Designing a minibinder for ribonuclease T1

The target is ribonuclease T1 from Aspergillus.

Target sequence: MLYSKLILLTPLLAHLTLASPNTCAYTCGTSCYTVSAISAAQSEGWKLWEEWRTVGKDKYPHTYHDYEGFDFPVEGPYLEFPILRNGEVFTGGEPGADRVIFNRRDEFAGVITHTGAEGDDFVGCDQY

Starting minibinder: MKFMEKLAKAFEKYYKKAKKAKSEEEALKLFEEFKKEAMKYYDASEDEEEIDAIYELMSAFVNEVVERGIKALEKLLKKYAKKAIEIIKEKEKQ

All structures and binding outcomes described here are computed predictions, not laboratory measurements.

Round 1. The edit V62->Q, in the binder's third helix, is expected to reduce affinity. The original valine rests against the target's W52 and R53, both in a loop. With glutamine there is no reliable model of the complex, so its contacts are unknown. A longer, polar side chain may be a poor substitute for a compact, nonpolar one beside the tryptophan ring. The starting design remains the current lead.

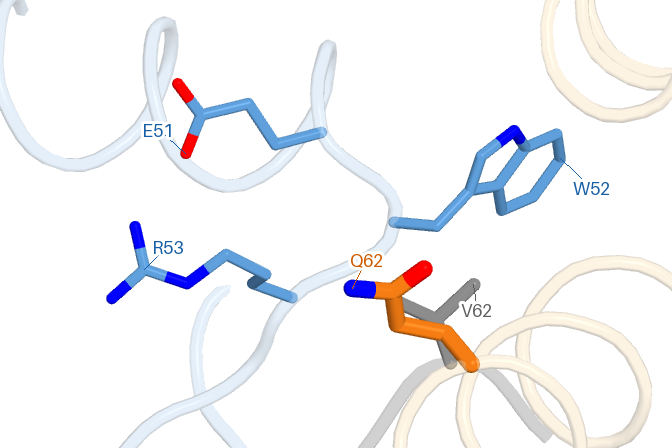
V62->Q beside target residues E51, W52 and R53, with the old side chain in gray, the new one in orange and the target's residues in blue. These views use one predicted model apiece and draw its polar contacts as dashes; the text counts only contacts that most of the models share.

Round 2. With D43->E, in the binder's second helix, predicted binding is essentially unchanged. The aspartate only grazes the target's R104, and the glutamate grazes both R104 and W49. The binder's M39 also picks up a contact with W49. Lengthening the side chain while keeping its negative charge seems to add little, and the edit is not kept.

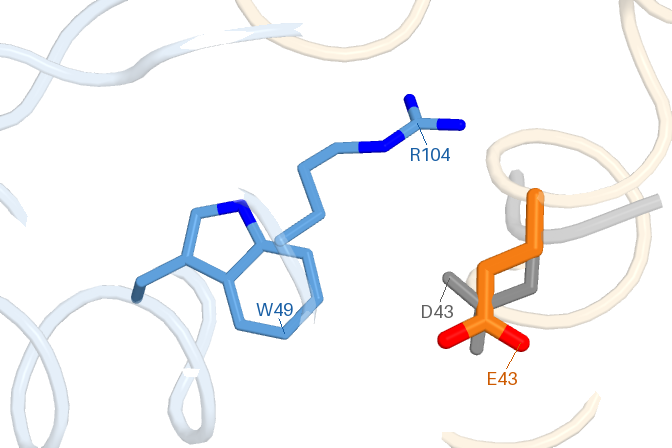
D43->E with the target's W49 and R104.

Round 3. K35->I, also in the second helix, makes predicted binding much weaker. The lysine meets the target's W52 in two ways, through a backbone hydrogen bond and by packing against it. The isoleucine variant cannot be placed on the target with confidence. Isoleucine branches close to the backbone, and that bulk might disturb the close approach the hydrogen bond needs. The binder keeps K35.

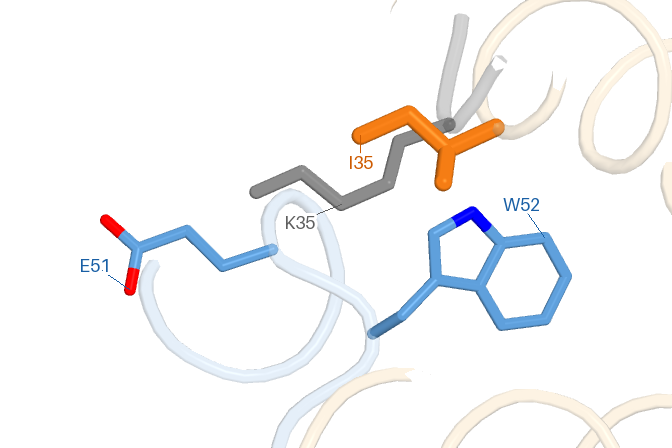
K35->I near target residues E51 and W52.

Round 4. K35->Y is expected to reduce affinity sharply. No dependable bound structure emerges, so nothing shows whether the lysine's contacts with the target's W52 survive. Aromatic rings often pair well with tryptophan, but they need room and a suitable angle, and a rigid tyrosine may find neither where a flexible lysine fits. The current lead is unchanged.

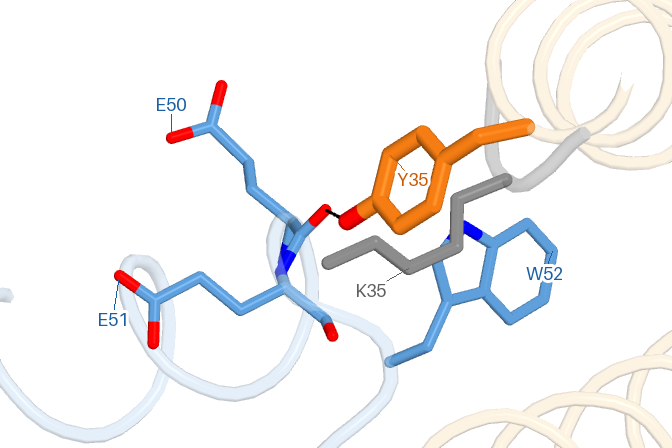
K35->Y and the target's E50, E51 and W52.

Round 5. S59->T, in the third helix, is expected to enhance affinity. Serine is only in glancing contact with the target's W52 and T54, whereas threonine packs against both. It keeps the hydroxyl and adds a methyl group, which plausibly fills a small gap against this loop. The binder's Y55 loses its contact with T54, but the trade appears worthwhile. This design becomes the current lead.

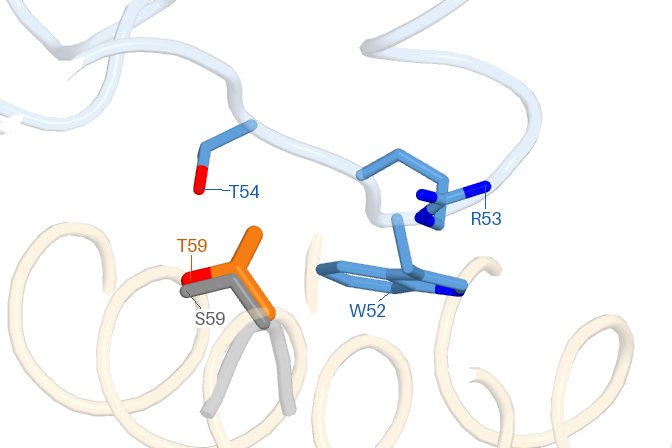
S59->T alongside target residues W52, R53 and T54.

Round 6. For K35->F, predicted binding is far weaker than for the current lead. In place of the lysine's hydrogen bond and packing with the target's W52, there is again no trustworthy model to inspect. Phenylalanine is tyrosine without the hydroxyl, so that group alone is unlikely to explain round 4. Bulk near the backbone is a possible common thread, and the edit is dropped.

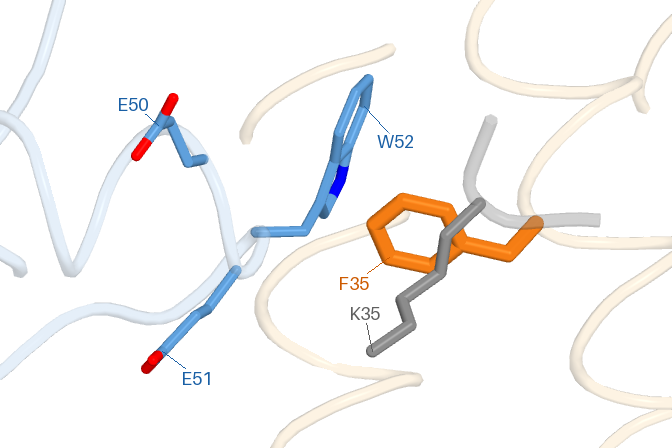
K35->F with target residues E50, E51 and W52.

Round 7. T59->A leads to weaker predicted binding. Alanine hardly reaches the target's W52 and T54, where threonine sits snugly, and the binder's Y55 regains its contact with T54. This is close to the arrangement seen with serine, which supports the idea that threonine helps by filling space. T59 stays.

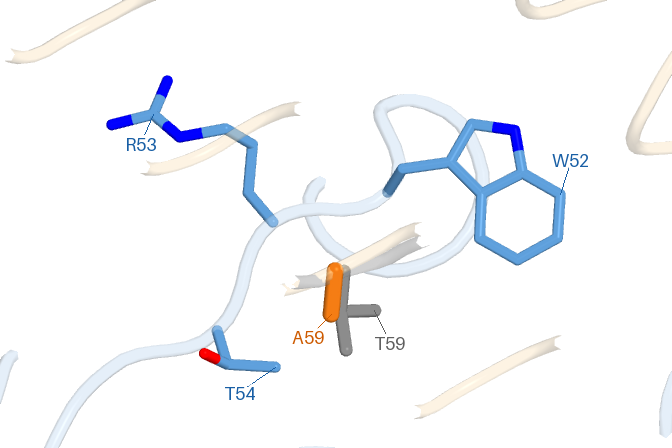
T59->A next to the target's W52, R53 and T54.

Round 8. Y42->F, in the second helix, is expected to leave affinity about the same. Both rings lie against the target's W49, W52 and R104. Elsewhere, a hydrogen bond between the binder's D52 and the target's T63 disappears without evident cost. The ring seems to do most of the work at position 42, with the hydroxyl dispensable in this design. The current lead retains its tyrosine.

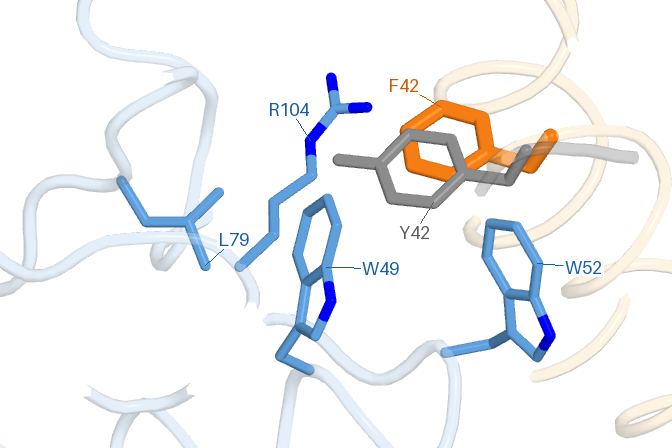
Y42->F among target residues W49, W52, L79 and R104.

Round 9. After T59->Y, predicted binding is much weaker. The threonine's packing against the target's W52 and T54 gives way to a complex too uncertain to interpret. Taken with serine and alanine, this suggests a narrow size window: smaller side chains leave a gap, while a large ring probably does not fit. The edit is set aside.

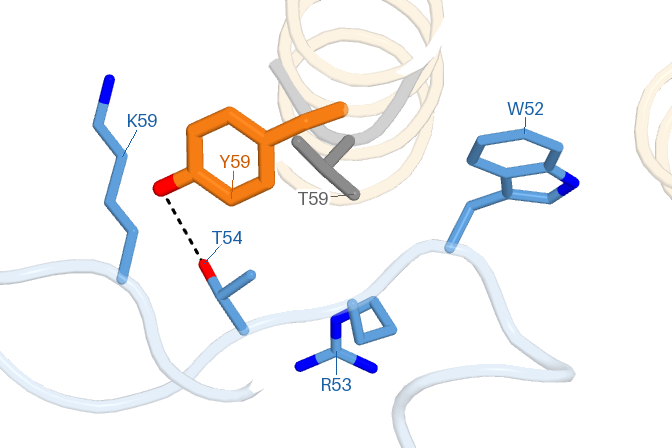
T59->Y with the target's W52, R53, T54 and K59.

Round 10. M58->K, in the third helix, is expected to reduce affinity greatly. Methionine lays its nonpolar side chain against the target's W52, and the lysine variant yields no convincing bound arrangement. The two residues are similar in length, so charge is the likelier problem. Burying an ammonium group means stripping away its water, which is costly without a suitable partner. M58 stays.

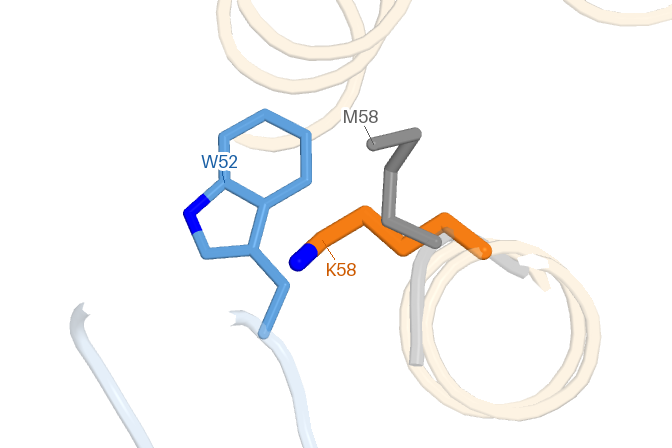
M58->K beside the target's W52.

Round 11. V62->Y gives weaker predicted binding. Tyrosine keeps the valine's contacts with the target's W52 and R53 and extends to E51, which the binder's K35 now also touches. These contacts do not explain the decline, and they show that touching more of the target is not necessarily an improvement. With glutamine also disfavored, a compact nonpolar residue looks best suited here, and valine remains.

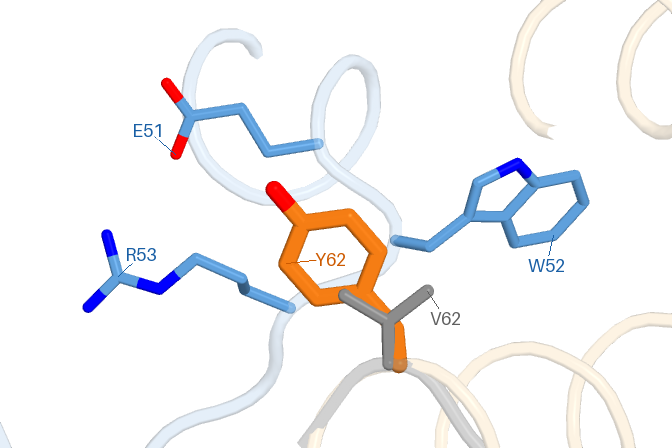
V62->Y and target residues E51, W52 and R53.

Round 12. With M39->R, in the second helix, predicted binding is far stronger. Methionine packs against the target's W49 and W52. Arginine does the same and adds hydrogen bonds to the backbone of W49 and E50, in a short target helix. Its long stem can lie along the tryptophans while its charged tip donates to backbone carbonyls, a plausible source of the gain. Some contacts are lost: the binder's V62 and N63 let go of the target's R53, and the binder's D52 no longer bonds to the target's T63. R39 joins T59 in the current lead.

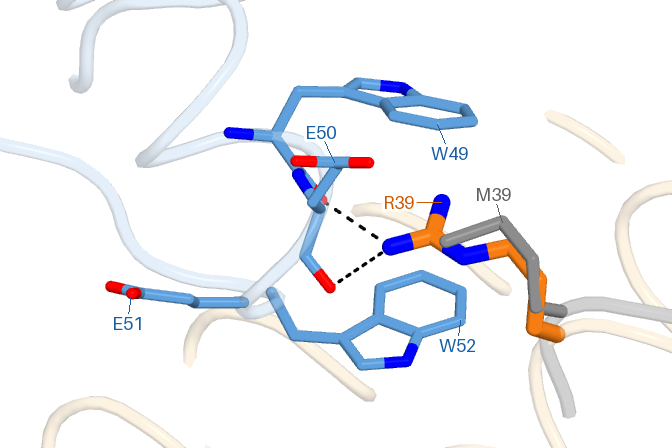
M39->R with the target's W49, E50, E51 and W52.

Round 13. D43->L is expected to enhance affinity. In the current lead the aspartate forms a salt bridge with the target's R104, and leucine trades this for packing against both W49 and R104. The binder's Y42 gains a backbone hydrogen bond with R104, and its D52 bonds to the target's T63 again. Meanwhile, the binder's A38 loses contact with W52, and its E48 loses a hydrogen bond to the target's H65. Exposed salt bridges often contribute little because water competes for both charges, so covering the tryptophan and the arginine's stem may be worth more. That would also fit the lack of benefit from glutamate. L43 is carried forward.

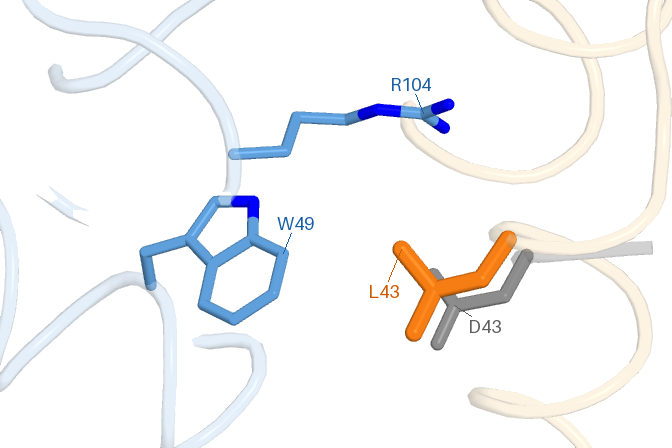
D43->L near target residues W49 and R104.

Round 14. N63->D, in the third helix, has little effect on predicted binding. Both residues hydrogen-bond to the backbone and side chain of the target's T54, and aspartate adds a salt bridge with R53. The cost of drawing charged groups out of water may cancel the attraction between them. The current lead keeps N63.

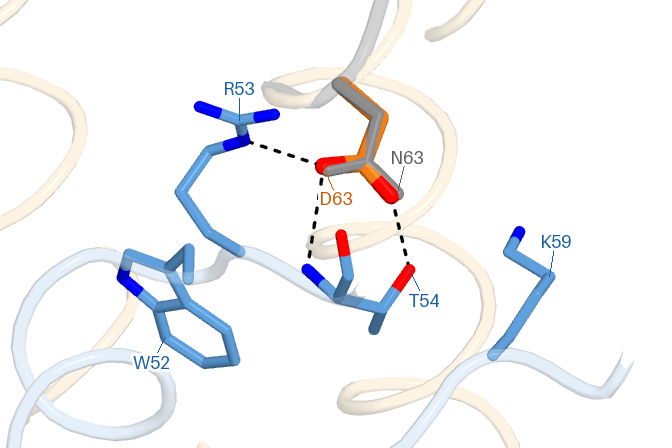
N63->D with target residues W52, R53, T54 and K59.

Round 15. R39->M restores the original residue, and predicted binding stays about level. Methionine still packs against the target's W49 and W52 but cannot make the hydrogen bonds to the backbone of W49 and E50. The binder's A38 touches W52 again, while its D52 loses the bond to the target's T63. The contacts do not readily explain why undoing the large gain of round 12 costs so little. L43, added since then and also touching W49, may compensate, so arginine's advantage seems to depend on its surroundings. R39 is retained.

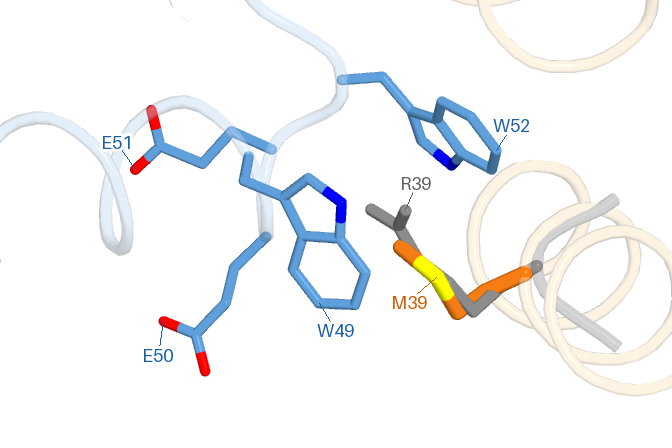
R39->M beside the target's W49, E50, E51 and W52.

Round 16. K35->A is expected to make no appreciable difference to affinity. Alanine gives up the packing against the target's W52 but preserves the backbone hydrogen bond, and the binder's V66 loses contact with the target's R53. Neither lysine's charge nor its length appears necessary in this design. Isoleucine, tyrosine and phenylalanine therefore more likely suffer from their bulk than from the loss of lysine, although they are tested in earlier leads. K35 stays.

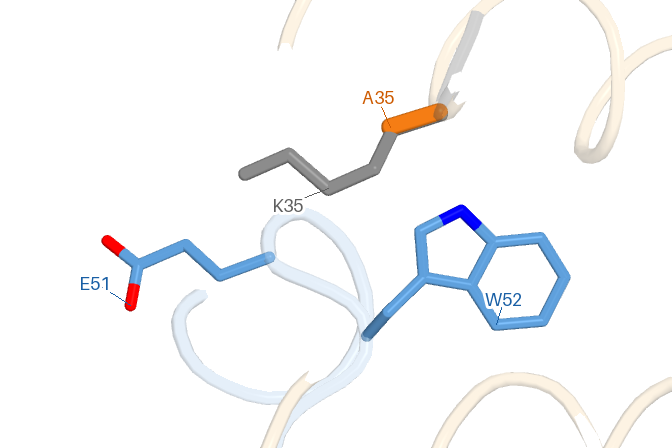
K35->A next to target residues E51 and W52.

The best design overall is the one from round 13, carrying M39->R/D43->L/S59->T. Its predicted binding is far stronger than that of the starting design, and its interface is modelled with confidence.

Final minibinder: MKFMEKLAKAFEKYYKKAKKAKSEEEALKLFEEFKKEARKYYLASEDEEEIDAIYELMTAFVNEVVERGIKALEKLLKKYAKKAIEIIKEKEKQ

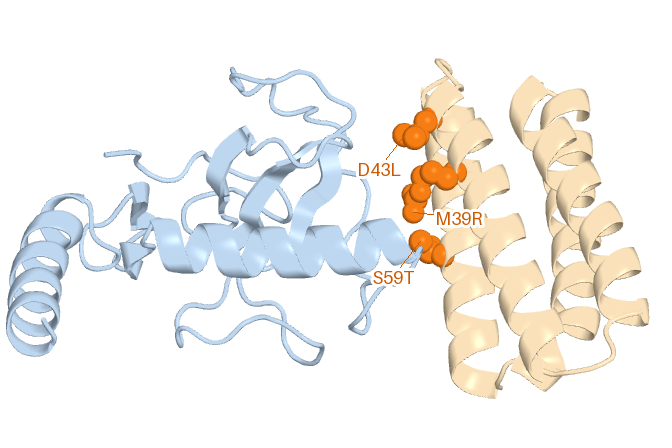
The final complex, with the target in pale blue, the binder in pale orange and the side chains that differ from the start as orange spheres.

The predictions favor a binder that closely surrounds the target's W52 and neighboring W49. From the second helix, they favor an aromatic ring at 42, either tyrosine or phenylalanine, and leucine rather than an acid at 43, against the target's W49 and R104. Position 39 suits a long side chain that lies along both tryptophans. Arginine also bonds to the target's backbone there, though methionine does about as well once L43 is present. Position 35 makes a backbone hydrogen bond with W52 and accepts lysine or alanine.

From the third helix, the predictions favor methionine at 58, threonine at 59 and valine at 62, all fitted against W52, with asparagine or aspartate at 63 bonding to the target's T54. The binder's Y55 spans the target's W49, W52, P61 and L79, its D52 bonds to T63 and H65, and its E48 and V66 touch H65 and R53 respectively. These four binder positions are never edited, so their preferences remain untested.

The changes to avoid, by these predictions, are branched or aromatic bulk at 35, a positive charge at 58, a side chain smaller or much larger than threonine at 59, and a longer polar or aromatic residue at 62. Salt bridges to the target's R53 and R104 bring no clear predicted advantage, while close, well-sized packing around the two tryptophans is the most consistently favored feature.